Biochemist: The target is the UPF0212 protein VNG_0879C from Halobacterium salinarum: MSNYVVAMEAAWLVRDVENSDDAIGVAVSEAGKRLNDQDLDYVEVEAGVTGCPACGEGLDAAFLAANTALVGLVLELTVFNADSDEHAQRIAKSEVGGALRDVPLEVIDVIEDGDAPAEEA

The starting binder is a nanobody: QVQLVESGGGLVQAGGSLRLSCAASGFTFSTYIVNWFRRAPGKEREFVAAIYVSEGVPFYTDSVQGRFTISRDHAKNTVSLQMNSLRPEDTAVYYCAARRGLFPELFPYWGQGTRVTVSA

Co-folded model of the target and the binder:
Amino acid sequence: MSNYVVAMEAAWLVRDVENSDDAIGVAVSEAGKRLNDQDLDYVEVEAGVTGCPACGEGLDAAFLAANTALVGLVLELTVFNADSDEHAQRIAKSEVGGALRDVPLEVIDVIEDGDAPAEEA
Amino acid sequence: QVQLVESGGGLVQAGGSLRLSCAASGFTFSTYIVNWFRRAPGKEREFVAAIYVSEGVPFYTDSVQGRFTISRDHAKNTVSLQMNSLRPEDTAVYYCAARRGLFPELFPYWGQGTRVTVSA
Repeated sequence: MSNYVVAMEAAWLVRDVENSDDAIGVAVSEAGKRLNDQDLDYVEVEAGVTGCPACGEGLDAAFLAANTALVGLVLELTVFNADSDEHAQRIAKSEVGGALRDVPLEVIDVIEDGDAPAEEA
Repeated sequence: QVQLVESGGGLVQAGGSLRLSCAASGFTFSTYIVNWFRRAPGKEREFVAAIYVSEGVPFYTDSVQGRFTISRDHAKNTVSLQMNSLRPEDTAVYYCAARRGLFPELFPYWGQGTRVTVSA
């Protein structure tokens, strides 16, 4: 068993905003509050906004519509005593996905943090 | 197996309407963002519309705003694009794609496309 750091991306919808800076602030605050309400305040929340989702062929503009924005958030947590990185991912998805229910959520990185935290990135 | 299938393309006169459909198999759209793209002959693929499926919130490129409507049907696990007031410049192959993240990665799931031809 090892500890694993699991990073996830959440696609956060923010209504009634006029610009991306406000949208980012609202998204971080709302996600933090929702996680805290579910006793998940140890999950770190950062804005990981890449502008808008791109297809490899030049997609843009899904991000900006009237007063509604789509914000990418990076959520990070440590899963303790997991049997594998796959096990750690399932635990993280279950806990965070349960709290965030209808929010699109994808695992983007898993790093073993057990016996050799500095040897492997 | 994850698969997306577009349908509803065809030939229509300018000013007419078409309704495209994208059906998913092997997964449900409920926690996805679903996009429509199009590629006109000799041009690069461009974004048309997207929907944040769980909340039903749409996004459109400027050139189709007010003419196209993207929508979802949870029961059929489909996303549709209602295209009204069609113009010859809307002629393209239309593609459906789905993703859950926003990082600038390629969309992991794509359909094969459906052809739309708008005649003068």

Where do they meet?

Structural biologist: Mainly on the target's strands, where Ala11, Leu13, Phe63, Ala65 and Leu70 form a hydrophobic surface with the loop residue Pro104. The target's charged Glu9, Arg15 and Glu106 also take part, as does a loop around Pro53. All structures and binding effects here are computed predictions, not measurements. Numbering is sequential along each chain, with no antibody scheme.

Biochemist: Call the best design so far the template. In the first round, what does mutating the binder's phenylalanine 59 to isoleucine do?

Structural biologist: It is predicted to diminish binding. Phe59, in CDR2, lies against the target's Leu13, Phe63, Ala65 and Leu70, whereas the variant has no reliable binding arrangement. A smaller, branched side chain probably cannot cover that broad patch. The template stays.

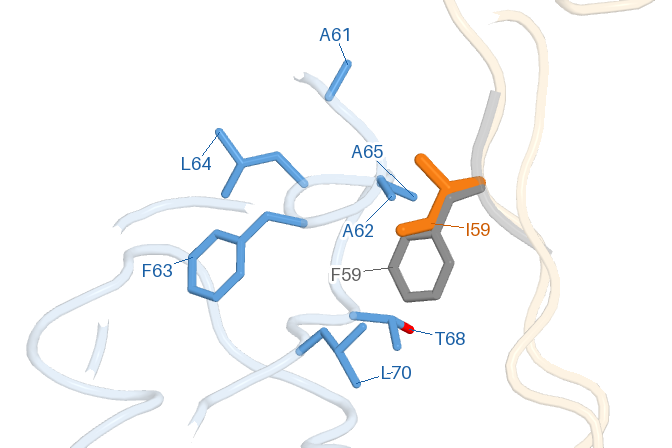
Phenylalanine 59 to isoleucine, overlaid on the template's pose, with the old side chain gray, the new one orange, and target residues including Phe63, Ala65 and Leu70 blue. Here and below, any dashes link polar atoms that lie close in one sampled model; the text goes by what most predictions agree on, which may be fewer bonds.

Biochemist: And tyrosine 52 to tryptophan, also in CDR2?

Structural biologist: Predicted affinity falls. Tyr52 hydrogen-bonds to the backbone of the target's Ala11 and nestles among Ala11, Leu13, Leu70 and Pro104. The variant cannot be placed with confidence, perhaps because the larger ring does not fit there, so tyrosine remains.

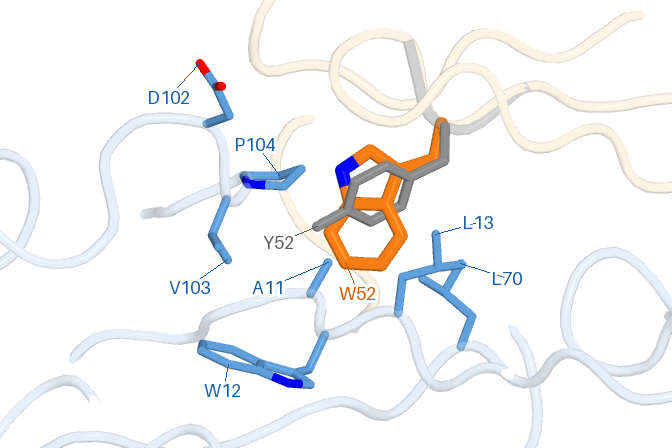
Tyrosine 52 to tryptophan, overlaid on the template's pose, with target Ala11, Leu13, Leu70 and Pro104.

Biochemist: What about serine 54 to tyrosine?

Structural biologist: That is predicted to destabilize the complex, and it is dropped. This CDR2 serine hydrogen-bonds to the backbone of the target's Asp102. Tyrosine holds its hydroxyl much farther out on a bulky ring, which may be why no convincing complex emerges.

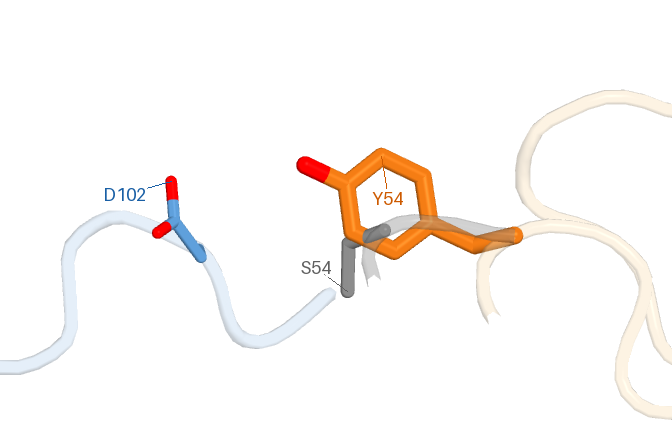
Serine 54 to tyrosine, beside target Asp102.

Biochemist: How does tyrosine 52 to leucine fare?

Structural biologist: Predicted binding is reduced, and the binder's placement becomes uncertain. Leucine is hydrophobic, but it has neither a flat ring nor a hydroxyl to offer the backbone of the target's Ala11. Either loss could matter. The template keeps Tyr52.

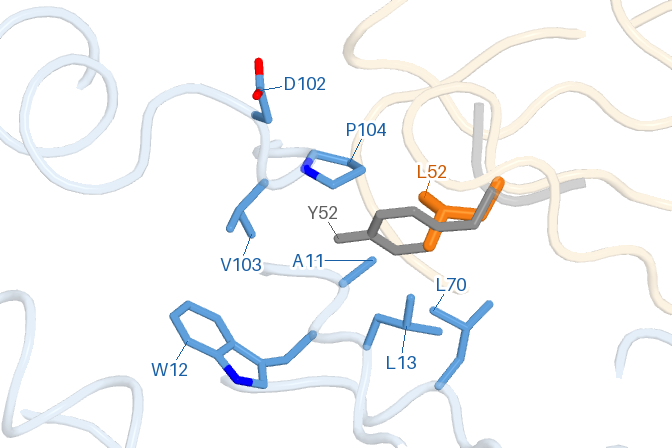
Tyrosine 52 to leucine, among target Ala11, Leu13, Leu70 and Pro104.

Biochemist: Proline 58 to tryptophan?

Structural biologist: Predicted affinity decreases, so proline stays. Pro58, in CDR2, only grazes the target's Ala65, and so little contact does not explain why the variant lacks a dependable pose. Proline's rigid backbone may help position the neighbouring binder residue Phe59.

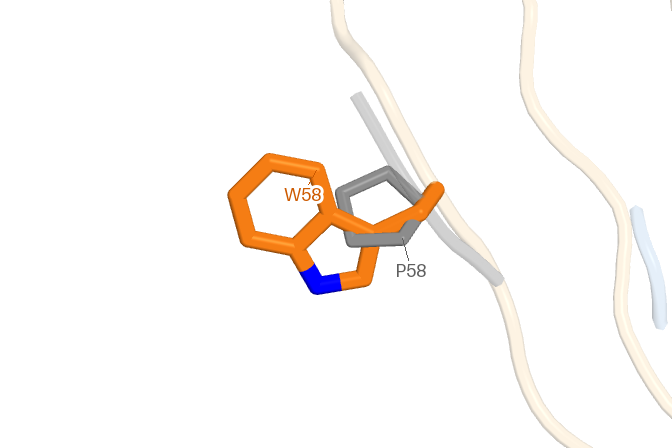
Proline 58 to tryptophan, overlaid on the template's pose, with no target residue near enough to draw.

Biochemist: In CDR1, what happens with isoleucine 33 to phenylalanine?

Structural biologist: The mutation is predicted to diminish binding and is not kept. Ile33 rests on the target's Leu70, and with phenylalanine no clear docking is found. The ring might crowd a spot that the binder's Tyr52 also occupies.

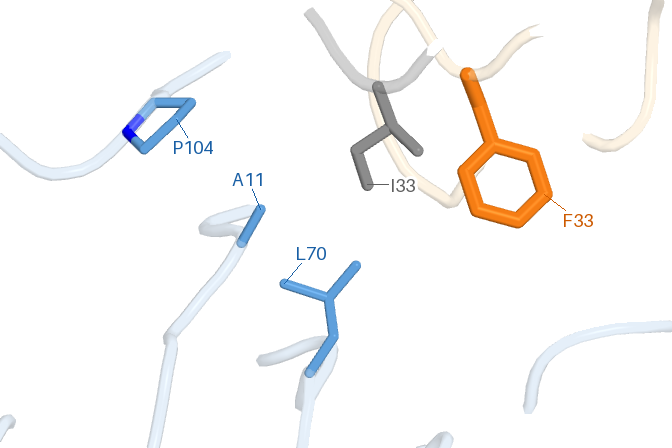
Isoleucine 33 to phenylalanine, near target Ala11, Leu70 and Pro104.

Biochemist: And in CDR3, arginine 100 to leucine?

Structural biologist: Predicted binding is reduced. Arg100 lies against the target's Pro104 and Glu106 and forms a salt bridge with the latter. The leucine variant gives no trustworthy pose, suggesting that a purely nonpolar side chain suits this spot poorly. The starting design remains the template.

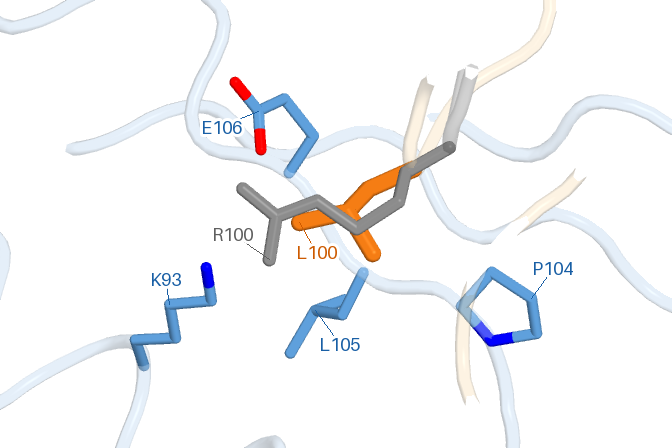
Arginine 100 to leucine, with target Lys93, Pro104, Leu105 and Glu106.

Biochemist: What about arginine 100 to glutamine?

Structural biologist: Predicted affinity rises, and this becomes the template. The salt bridge goes and the binder shifts, so that Gln100 meets the target's Pro104 and Leu105 while the backbone of binder Gly101 hydrogen-bonds to target Glu106. The binder's Phe37 and Phe107 leave target Cys55, and its Leu102 leaves target Gly72. A neutral but polar side chain may let CDR3 settle more favorably along the target, outweighing those losses.

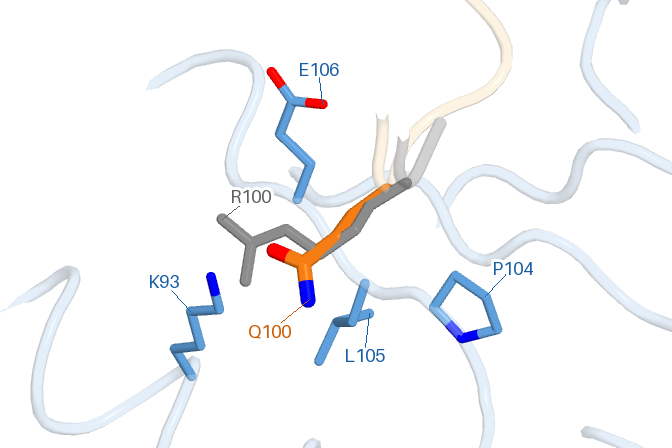
Arginine 100 to glutamine, with target Lys93, Pro104, Leu105 and Glu106.

Biochemist: On that template, what does glutamate 105 to isoleucine do?

Structural biologist: It is predicted to destabilize the complex severely, so glutamate is retained. This CDR3 residue merely brushes the target's Gly51, yet the variant has no credible placement. The contacts do not account for that, though a change in loop shape is possible.

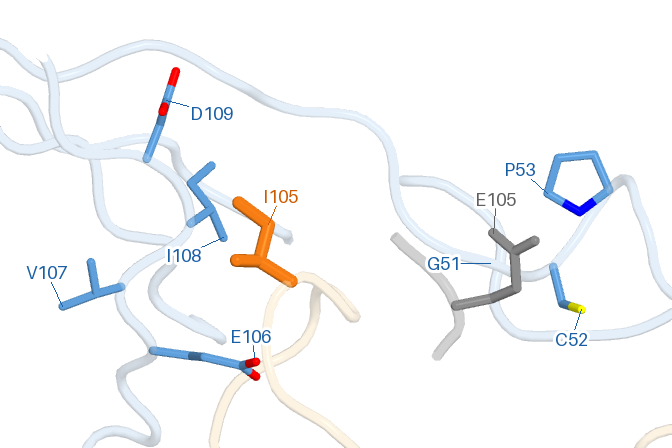
Glutamate 105 to isoleucine, overlaid on the template's pose, near target Gly51, Pro53 and Ile108.

Biochemist: How about tyrosine 52 to asparagine?

Structural biologist: Predicted affinity falls steeply, with no well-defined complex, and the template stands. Asparagine can form hydrogen bonds, but it is probably too short to reach the backbone of the target's Ala11 and too polar to replace a ring against Leu13 and Leu70.

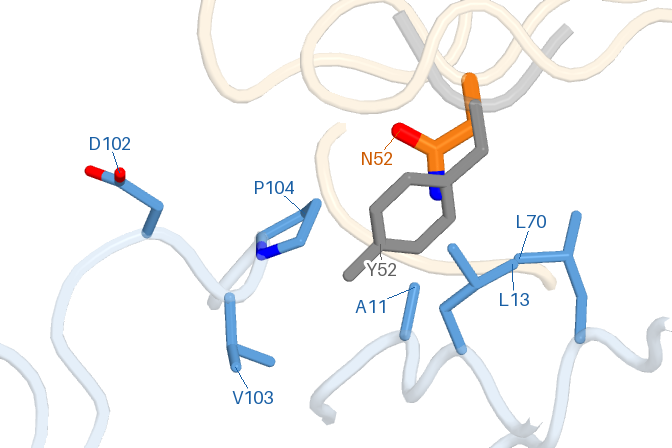
Tyrosine 52 to asparagine, among target Ala11, Leu13, Leu70 and Pro104.

Biochemist: Glutamate 55 to aspartate, in CDR2?

Structural biologist: Predicted binding is essentially unchanged. Both side chains touch the target's Leu13 and form a salt bridge with its Arg15, so the charge seems to work at either length. The template keeps Glu55.

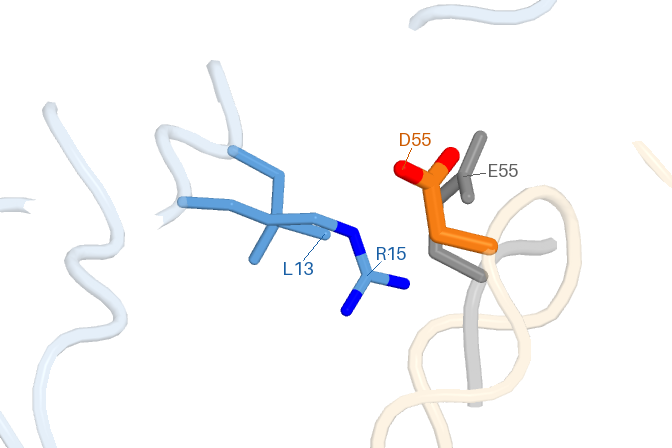
Glutamate 55 to aspartate, beside target Leu13 and Arg15.

Biochemist: What comes of tyrosine 52 to phenylalanine?

Structural biologist: Predicted binding is greatly reduced, and tyrosine stays. Only the hydroxyl is removed, yet the binder can no longer be positioned reliably. That points to the hydrogen bond with the backbone of target Ala11. Together with tryptophan, leucine and asparagine, it suggests that this position needs a ring carrying a precisely placed donor.

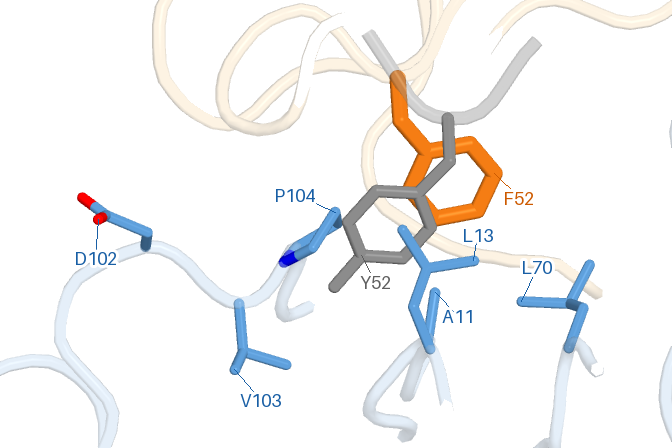
Tyrosine 52 to phenylalanine, among target Ala11, Leu13, Leu70 and Pro104.

Biochemist: And glutamine 100 to asparagine?

Structural biologist: Predicted affinity decreases. Asn100 still contacts the target's Pro104 and Leu105 and adds a backbone-to-backbone hydrogen bond with Leu105. But the binder moves, its Gly101 loses the bond to target Glu106, and its Leu102 trades target Ala11 for Gly72. Glutamine's extra length may hold the loop in a more favorable position, and it is carried forward.

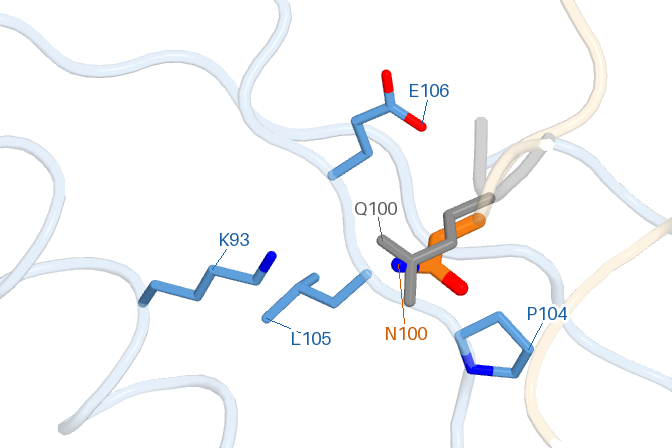
Glutamine 100 to asparagine, with target Lys93, Pro104, Leu105 and Glu106.

Biochemist: What does the round with phenylalanine 59 to valine show?

Structural biologist: The mutation is predicted to diminish binding sharply and is discarded. In this template, Phe59 spans the target's Leu59, Phe63, Ala65 and Leu70, while the valine variant finds no dependable fit. As with isoleucine, hydrophobicity without the ring's breadth appears insufficient.

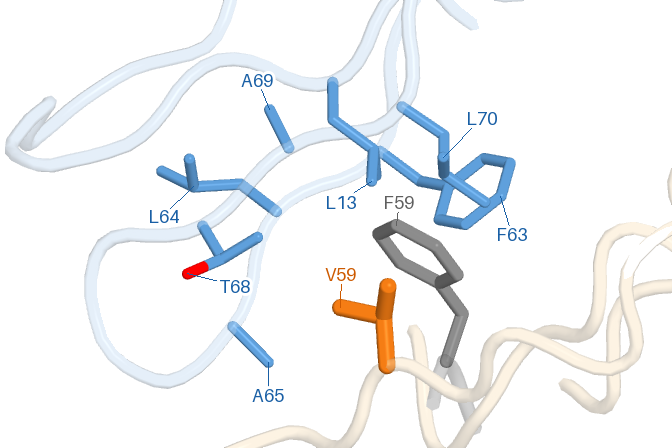
Phenylalanine 59 to valine, with target Leu13, Phe63, Ala65 and Leu70.

Biochemist: Phenylalanine 103 to arginine, in CDR3?

Structural biologist: That is predicted to boost binding, and it joins the template. Either residue hydrogen-bonds through its backbone to the target's Glu9. The new contacts lie elsewhere, with binder Phe47 reaching target Ala54 and binder Pro104 reaching target Gly56. A positive charge plausibly suits the acidic Glu9, although no salt bridge appears in this round.

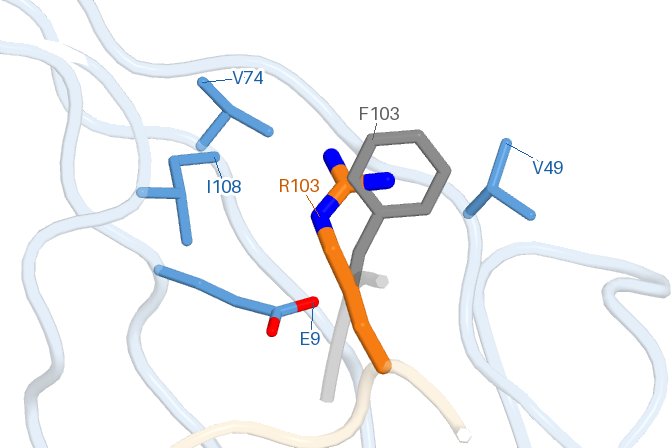
Phenylalanine 103 to arginine, near target Glu9, Val49, Val74 and Ile108.

Biochemist: What about arginine 99 to serine?

Structural biologist: It is predicted to stabilize the complex and is carried forward. Both residues at this CDR3 position only skim the target's Glu106, so the effect looks indirect. The binder's Phe47, Val57 and Phe59 gain contacts with the target's Phe63, Thr68 and Leu13, respectively. Meanwhile, binder Thr31 and Ser54 let go of target Asp102, and binder Arg103 loses its backbone bond to target Glu9. Shedding a long, little-used side chain may let the hydrophobic surfaces meet more closely.

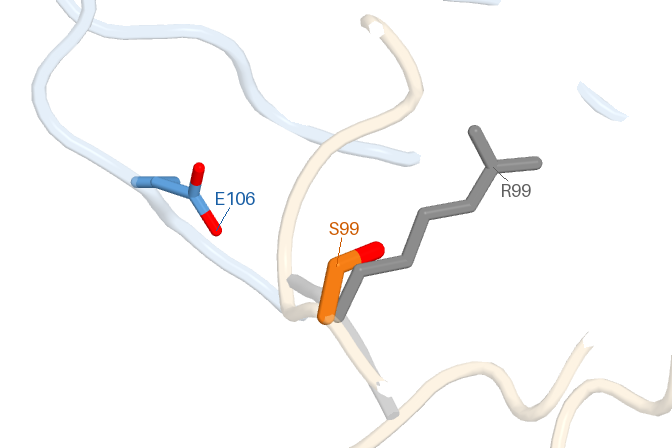
Arginine 99 to serine, beside target Glu106.

Biochemist: How does isoleucine 33 to leucine compare?

Structural biologist: Predicted affinity holds about level. Ile33 now touches the target's Leu70 and Pro104, and leucine keeps only Pro104. The position seems to tolerate an aliphatic side chain of similar size more readily than phenylalanine's ring. Isoleucine remains in the template.

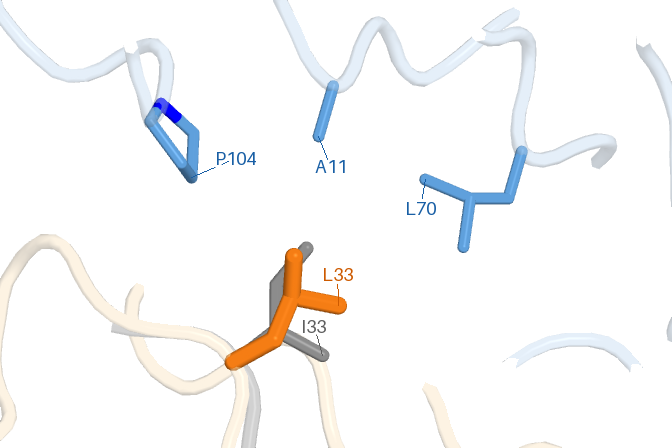
Isoleucine 33 to leucine, near target Ala11, Leu70 and Pro104.

Biochemist: And glycine 101 to tyrosine, in CDR3?

Structural biologist: Predicted affinity falls by a wide margin, so glycine stays. Tyrosine lies against the target's Glu106 and Ile108 and hydrogen-bonds to the backbone of Val107, and binder Pro104 picks up target Gly56. However, glycine's backbone bond to target Glu106 disappears, and binder Arg103 loses target Ile108. The ring probably disrupts a close backbone fit that is worth more than the added contacts.

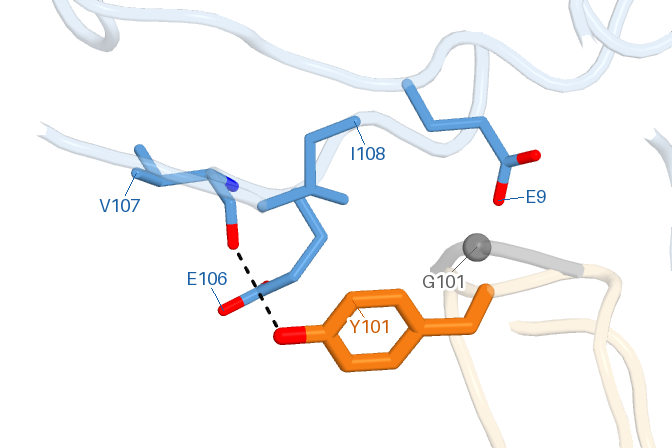
Glycine 101 to tyrosine, with target Glu9, Glu106, Val107 and Ile108.

Biochemist: Which design comes out best overall?

Structural biologist: The one combining arginine 99 to serine, arginine 100 to glutamine and phenylalanine 103 to arginine: QVQLVESGGGLVQAGGSLRLSCAASGFTFSTYIVNWFRRAPGKEREFVAAIYVSEGVPFYTDSVQGRFTISRDHAKNTVSLQMNSLRPEDTAVYYCAASQGLRPELFPYWGQGTRVTVSA

Its predicted binding is greatly improved over the start, though confidence in the modelled interface is only moderate.

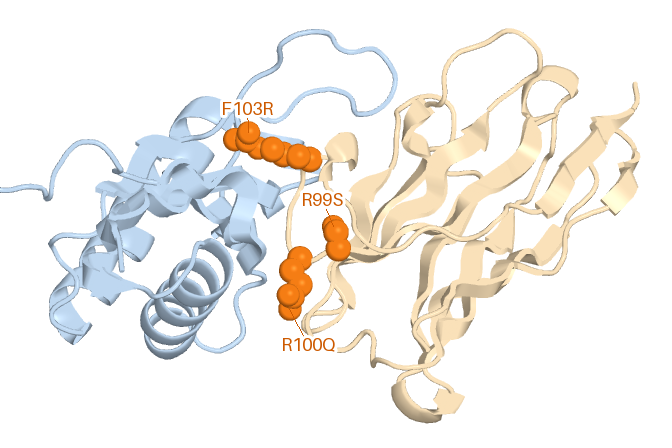
The whole final complex, with the target pale blue, the binder pale orange, and side chains that differ from the start as orange spheres.

Biochemist: So what does this target want from a binder?

Structural biologist: The predictions favor aromatic anchors in CDR2. Tyr52 supplies both a ring and a hydroxyl for the backbone of target Ala11, and Phe59 covers the target's Leu13, Phe63, Ala65 and Leu70. Around them, a medium aliphatic residue suits position 33, a small serine is preferred to tyrosine at 54, and either acidic residue at 55 pairs with target Arg15.

In CDR3, they favor a close, polar fit. That means a small serine at 99, glutamine at 100, which in the final model hydrogen-bonds to target Lys93, and glycine at 101, whose backbone bonds to target Glu106. Binder Leu102 rests on the target's Glu9, Ala11 and Leu70, and binder Arg103 ends up in a salt bridge with Glu9.

They argue against replacing Tyr52, shrinking Phe59, adding rings at 33 or 101, or making Gln100 shorter or nonpolar. They also favor leaving the binder's Pro58 and Glu105 in place, even though these hardly touch the target.